Designing a minibinder against an IrrE N-terminal-like domain

A tryptophan, next to a tyrosine in a loop, is the most distinctive residue of this site on an IrrE N-terminal-like domain-containing protein from Xanthomonadales. The site also includes histidines and many acidic side chains. Every structure and binding outcome described here is computed, not measured.

Target sequence: MLTLSHLAFDDVATLLARYDLRLQRVDDGEPIPGSYWGDTEAGLIGSTVYARGDTPLHSLLHEAAHLIVLPPERRAQVHTDATDSIEEEDAVCVLQCLLGDAIPGASRERIFEDMDSWGYSFRLGSARAYVEQDAESSWQWLAERGLVRLPERVLAA

Starting binder, 63 residues: GKKKTLKELYEENPEFKELVERYLPDIDIEDYSSLEELKEEMKKRNVPPPFVRPVFKQLEKKQ

Backbone model:
Amino acid sequence: MLTLSHLAFDDVATLLARYDLRLQRVDDGEPIPGSYWGDTEAGLIGSTVYARGDTPLHSLLHEAAHLIVLPPERRAQVHTDATDSIEEEDAVCVLQCLLGDAIPGASRERIFEDMDSWGYSFRLGSARAYVEQDAESSWQWLAERGLVRLPERVLAA
Amino acid sequence: GKKKTLKELYEENPEFKELVERYLPDIDIEDYSSLEELKEEMKKRNVPPPFVRPVFKQLEKKQ
Repeated sequence: MLTLSHLAFDDVATLLARYDLRLQRVDDGEPIPGSYWGDTEAGLIGSTVYARGDTPLHSLLHEAAHLIVLPPERRAQVHTDATDSIEEEDAVCVLQCLLGDAIPGASRERIFEDMDSWGYSFRLGSARAYVEQDAESSWQWLAERGLVRLPERVLAA
Repeated sequence: GKKKTLKELYEENPEFKELVERYLPDIDIEDYSSLEELKEEMKKRNVPPPFVRPVFKQLEKKQ
């Protein structure tokens, strides 16, 4: 499991800053503000992602991706939950993997593995299979928002 | 009208039914008195938030 403590904080913060987001480190053993379960999962409040040293990168990128797909003017009202849309959650699961390629010491392939180890359950049996072989509507949803280029298999469909 | 029961929500909402069957296959939905009580069980089992969050938010609107 790749966590924030395995990475350069500034590298992760630099990725988030490209989208006008802030990364706030939370001290070891402290509750993470805006975390859904309140354990190691990253938290959301406004335009800030909260993470501890033991927060998995896949969780951090998932919450960051929620703020990335939101219009910036809607971020101010976000606390813990960014959406009630299953469609949006499915699309964010794609984006969080792709964001892994932008962080030194991480990759989308590592995010796939860590999501599977965390207990994500996708219908084709893995996060990799979901992103690479399924997820057509999620890719289209992201492309409509200018966040990704469609892979050839989705263009050909 | 009357507020829907967990069993009614379970039978009427395929995404909720699938979530429960996938992550809580050993429970009886009738043993839970509220969405909040069931959500606490998912927390105890560390069910990934992305699968729980949108489903419960939709169900809360239906009560």

The binder meets the target mainly through its fourth helix, with further contacts from helices 2 and 3 and the loop before helix 4. Each candidate makes one change to the binder and is compared with the baseline, the best design up to that point.

What happens with V52F, in helix 4?

Result: Predicted binding is weaker. Valine rests against target Y36 and W37, whereas the phenylalanine candidate cannot be placed reliably on the target. The space beside those rings may be too tight for a larger side chain.

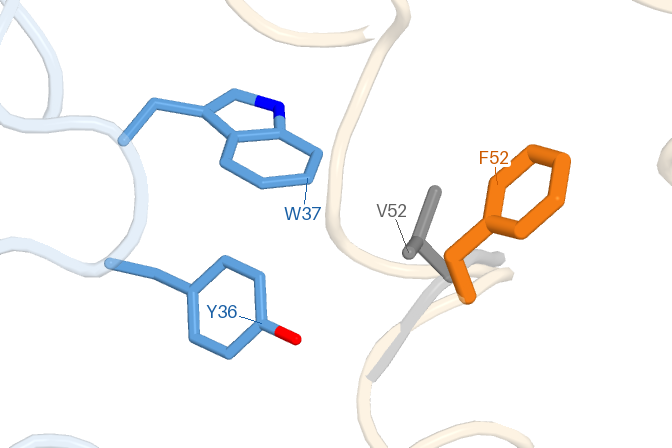
V52F beside target Y36 and W37, with the old side chain gray, the new one orange and target residues blue. The close-ups each come from a single predicted structure, whose polar contacts are dashed; only those that persist from model to model count as bonds in the text.

How does Y23L, in helix 2, fare?

Result: The change is predicted to be harmless. Tyrosine hydrogen-bonds to the backbone of target G119 and S121, while leucine only grazes S121. Binder F51 gains contact with S121, which may compensate, or the tyrosine's bonds may be worth little. As with any tie, the baseline stays.

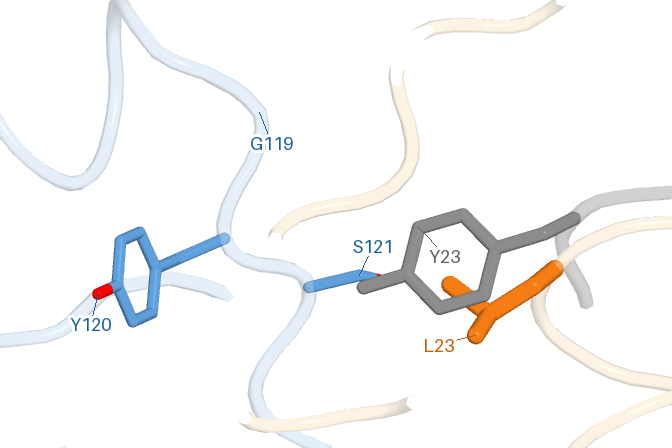
Y23L near target G119, Y120 and S121.

What does K57R do in helix 4?

Result: Predicted binding is about the same. Arginine keeps lysine's contact with target D84 and adds a salt bridge to D81. Pairing charges means stripping water from them, which may cancel the benefit.

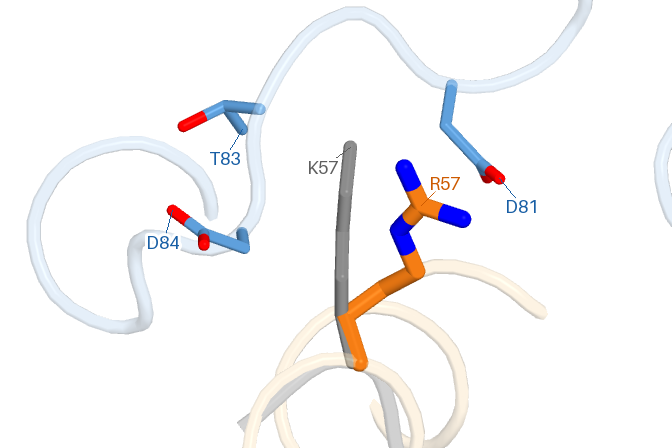
K57R with target D81, T83 and D84.

What follows from P54E, also in helix 4?

Result: This is a predicted loss. Proline lies against target I86 and E89, and with glutamate the binding arrangement becomes uncertain. A negative charge probably sits poorly between a hydrophobic side chain and another acid.

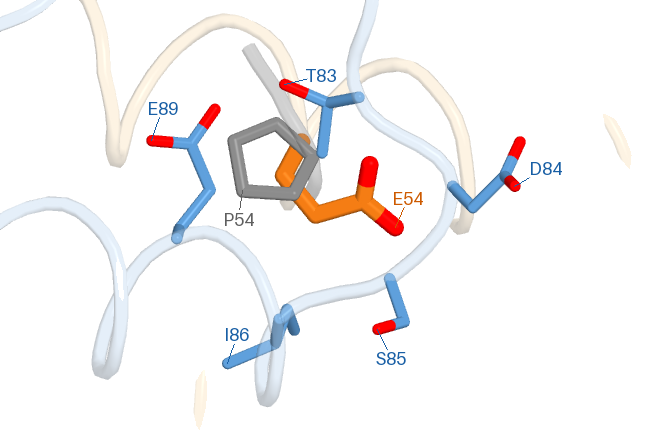
P54E among target D84, S85, I86 and E89.

Near the end of helix 4, what is the effect of K61A?

Result: There is no clear predicted gain or loss. Alanine gives up the salt bridge to target D84 and has no lasting contact of its own. Meanwhile binder K43 hydrogen-bonds to the backbone of target W37, and binder P54 reaches target D84. The bridge appears dispensable.

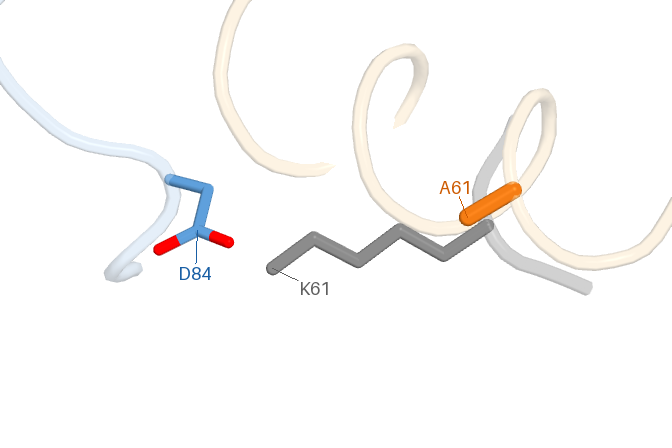
K61A opposite target D84.

How does Q58R, a turn earlier, compare with the baseline?

Result: It is predicted to be harmless. Arginine preserves glutamine's hydrogen bond to the backbone of target D84 and leans on that residue too. New contacts elsewhere, including a hydrogen bond from binder R53 to target H62, bring no evident advantage.

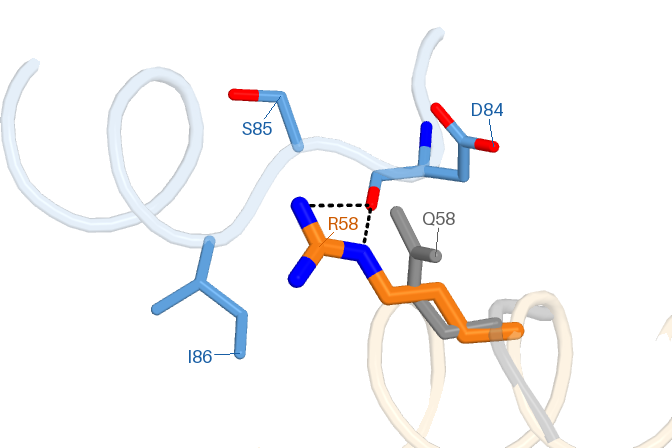
Q58R alongside target D84, S85 and I86.

What if V52D puts an acid in helix 4?

Result: Predicted binding is much weaker. Valine's contacts with target Y36 and W37 give way to a complex that cannot be modelled with confidence. Burying a charge against aromatic rings is likely to be costly.

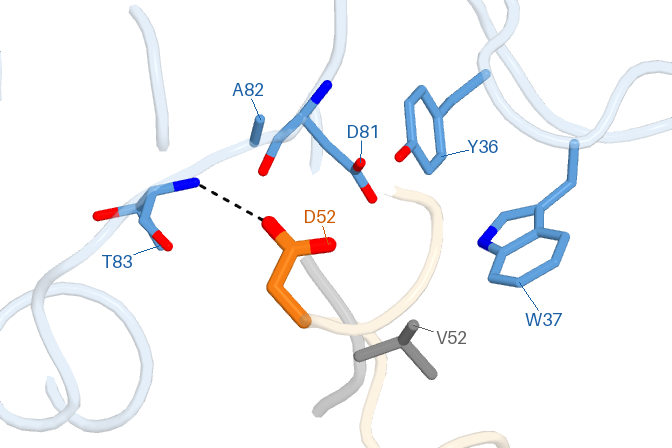
V52D with target Y36, W37 and D81.

At the start of helix 4, what comes of P49H?

Result: Predicted binding hardly moves. Histidine still touches target Y36 and W37, and trades proline's contact with E41 for a hydrogen bond to target E63. Binder R53 loses its salt bridge to that same E63 while gaining a hydrogen bond to target H66, and binder V52 leaves target Y36. These exchanges may cancel out.

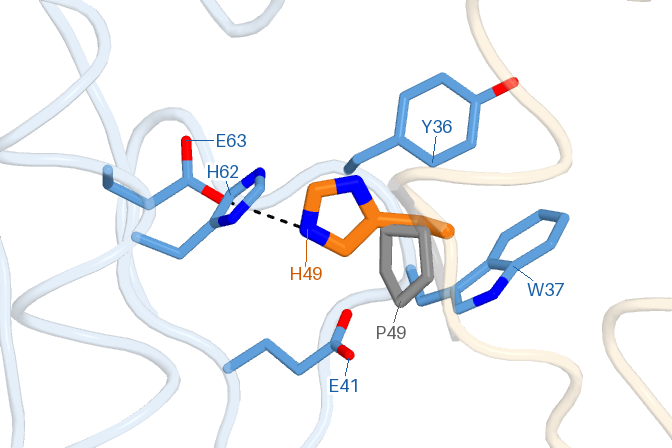
P49H among target Y36, W37, E41, H62 and E63.

What does Y23Q do in helix 2?

Result: The change is predicted to be helpful. Glutamine hydrogen-bonds to target S121, replacing tyrosine's bonds to the G119 and S121 backbone. Binder F51 also reaches S121, but it does so in the neutral leucine candidate too, so a flexible polar side chain seems the likelier cause. Y23Q joins the baseline.

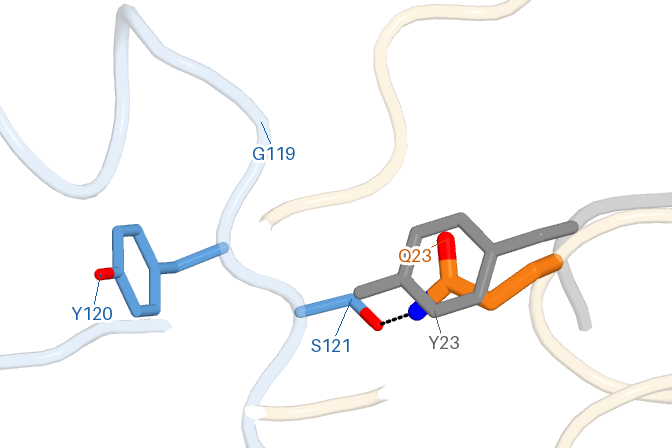
Y23Q beside target G119, Y120 and S121.

How does V52N, an uncharged polar replacement, fare?

Result: The predicted loss is large. Where valine nestles against target Y36 and W37, asparagine leaves the binder without a dependable placement. Taken with phenylalanine and aspartate, this suggests that the position needs both modest size and hydrophobic character.

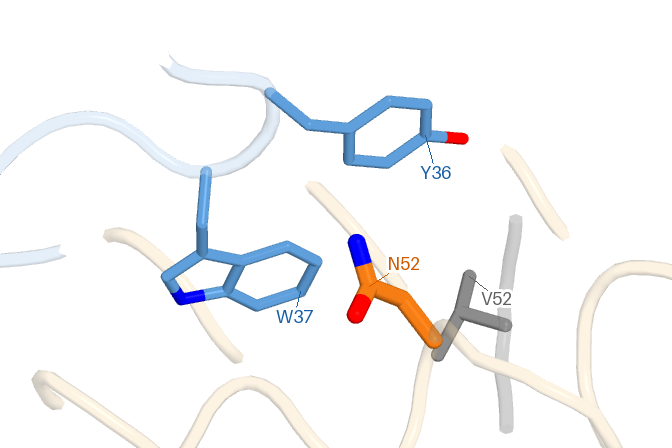
V52N next to target Y36 and W37.

What is the effect of K57Y in helix 4?

Result: It is predicted to be harmful. Lysine touches target D84, but no trustworthy arrangement emerges with tyrosine. Since arginine is tolerated, this acidic loop seems to prefer a flexible, positive neighbor.

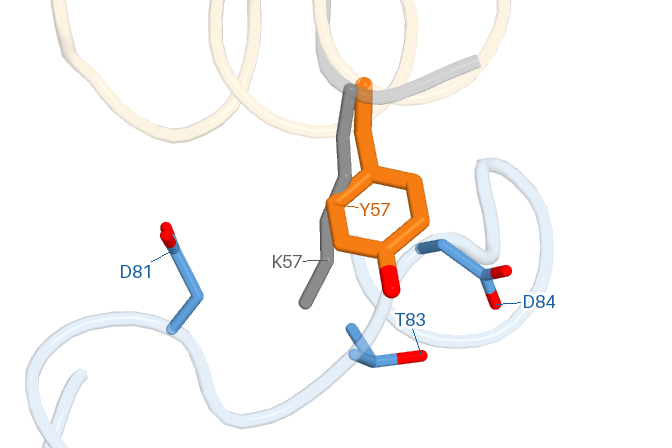
K57Y near target D81, T83 and D84.

What happens when P54Y brings an aromatic ring into helix 4?

Result: Predicted binding weakens. Tyrosine keeps contact with target I86 and reaches D84 and S85, but lacks proline's contact with E89. Binder F51 shifts from target Y120 and S121 to I86, which binder E15 no longer touches. The ring may be too bulky to fit without disturbing its neighbors.

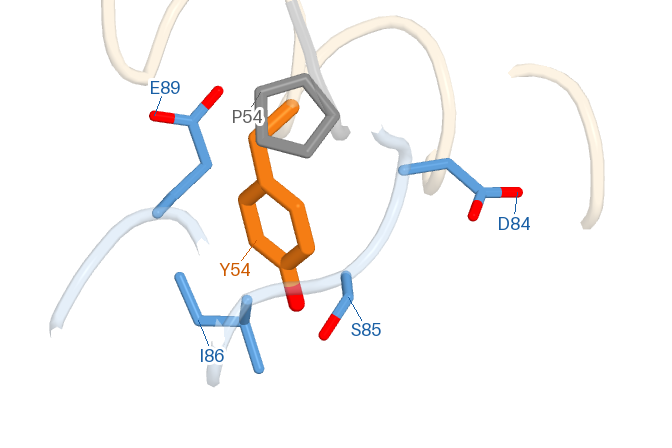
P54Y with target D84, S85, I86 and E89.

In helix 3, what follows from M42Y?

Result: The candidate shows a predicted loss. Both methionine and tyrosine lie against target W37. Elsewhere, binder K39 leaves target Y36 and binder E15 leaves target I86, although binder R22 and K57 gain contacts. These mixed shifts offer no clear explanation.

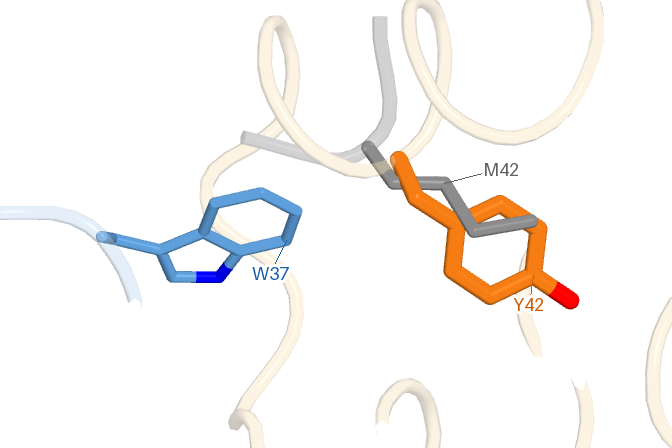
M42Y beside target W37.

How does P54V, in helix 4, compare?

Result: Predicted binding is stronger. Valine retains proline's contacts with target I86 and E89 and adds D84 and S85. Binder P50 and F51 now meet target E89, with F51 leaving Y120 and S121, and binder Q23 hydrogen-bonds to the backbone of target G119. A compact hydrophobic group plausibly fills this spot without glutamate's charge or tyrosine's bulk. The baseline becomes Y23Q/P54V.

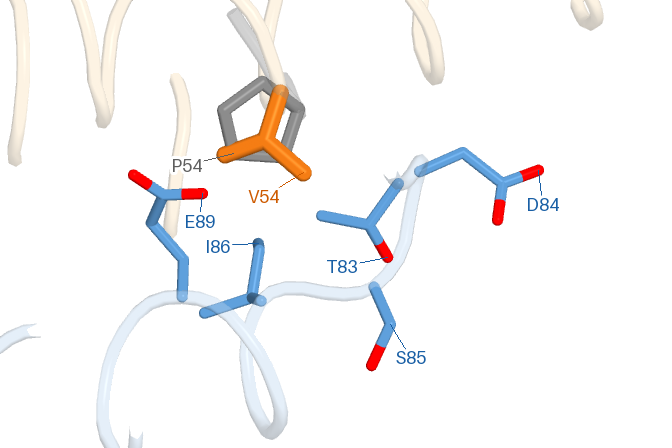
P54V among target D84, S85, I86 and E89.

What does P49A do at the start of helix 4?

Result: It brings a large predicted gain. Alanine stays against target Y36 and W37, and its backbone hydrogen-bonds to target E41, which proline merely touches. Proline has no amide hydrogen to donate. Histidine has one but does not form this bond in the earlier candidate, so small size probably matters too. Binder K39 also regains target Y36, and binder R53 recovers a salt bridge to target E89. The baseline is now Y23Q/P49A/P54V.

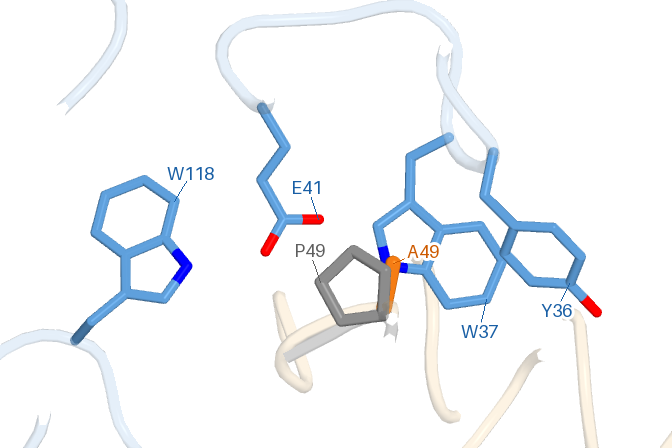
P49A with target Y36, W37, E41 and W118.

What if R53E reverses a charge in helix 4?

Result: The change is predicted to be very harmful. Arginine forms salt bridges with target E63 and E89 and hydrogen bonds with H66 and the T80 backbone. Glutamate loses all of these. It still touches target Y36 and D81 and bonds to the D81 backbone, but its charge sits close to that aspartate's, so repulsion probably compounds the loss.

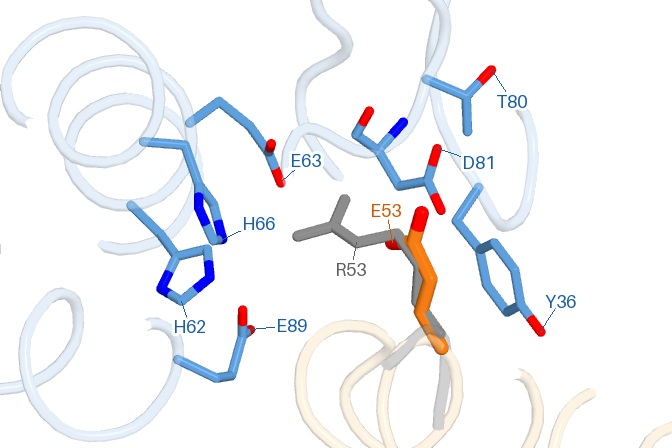
R53E amid target Y36, E63, H66, T80, D81 and E89.

How does V55M, further along helix 4, fare?

Result: Predicted binding is far weaker. Valine and methionine each only brush target I86, so direct contacts do not explain the outcome. Binder M42 loses target W37 and binder P50 loses target Y120, among other shifts, hinting that the longer side chain alters how the binder sits.

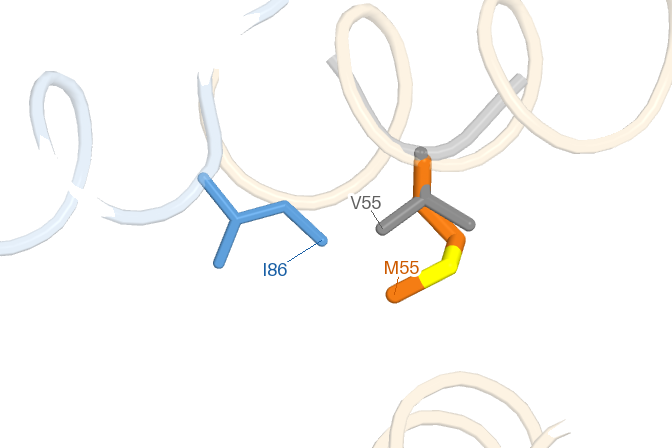
V55M near target I86.

What is the effect of Q58E in the same helix?

Result: A large predicted loss follows. Glutamate keeps the contact that glutamine makes with target I86 in this baseline, but cannot donate the hydrogen bond to the D84 backbone. The tolerated arginine keeps that bond, which suggests that a donor matters here, though added negative charge near an acidic loop may also contribute.

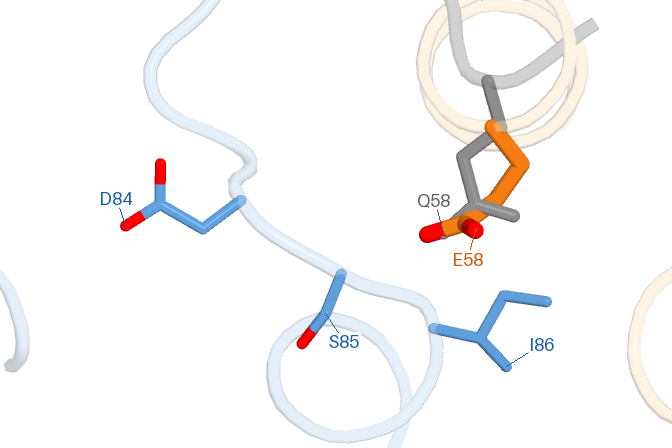
Q58E alongside target D84, S85 and I86.

What comes of M42R in helix 3?

Result: It is predicted to be strongly harmful. Methionine rests on target W37, while the arginine candidate has no reliable bound arrangement. Given the tyrosine result, the position seems to suit a side chain that is both flexible and nonpolar.

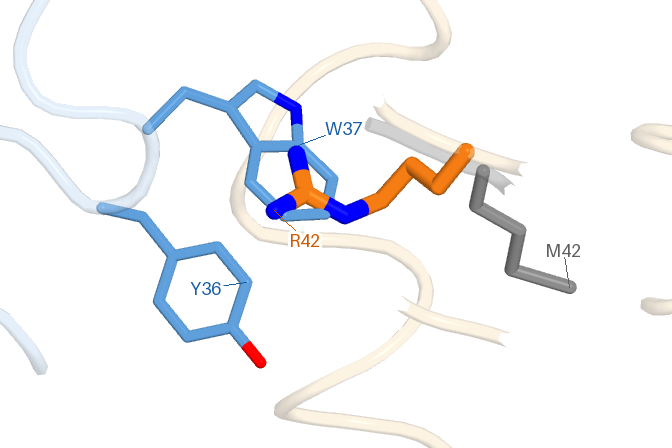
M42R laid onto the earlier design's pose, with target Y36 and W37.

The best design overall is Y23Q/P49A/P54V, with a confidently modelled interface and much stronger predicted binding than the start.

Final sequence: GKKKTLKELYEENPEFKELVERQLPDIDIEDYSSLEELKEEMKKRNVPAPFVRVVFKQLEKKQ

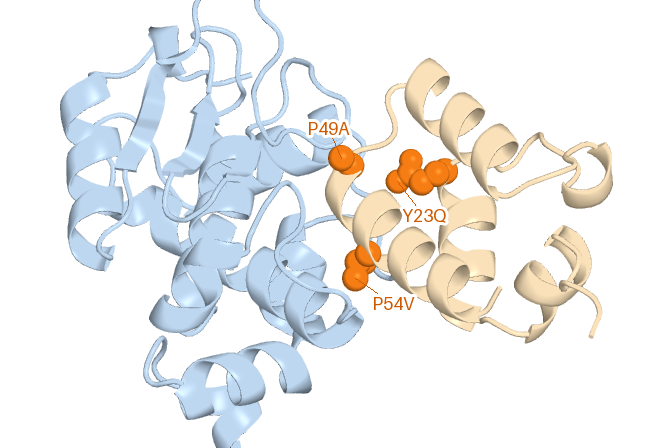
The whole final complex, with the target pale blue, the binder pale orange and the side chains changed by Y23Q/P49A/P54V as orange spheres.

Around target Y36 and W37, the predictions favor nonpolar binder side chains of restrained size: methionine at 42, valine at 52, and alanine at 49, whose backbone can bond to target E41. They also favor valine at binder position 54, against target I86 and E89, and valine over methionine at 55 despite its marginal contact.

Toward the target's acidic residues, the predictions favor arginine at binder position 53, lysine or arginine at 57, and a hydrogen-bond donor at 58, while the charge at 61 appears optional. Glutamine at 23 suits the target's G119 to S121 loop. The changes they argue against are acids at 52, 53, 54 or 58, aromatic rings at 42, 52, 54 or 57, and polar replacements for the binder's M42 and V52 beside the target's tryptophan.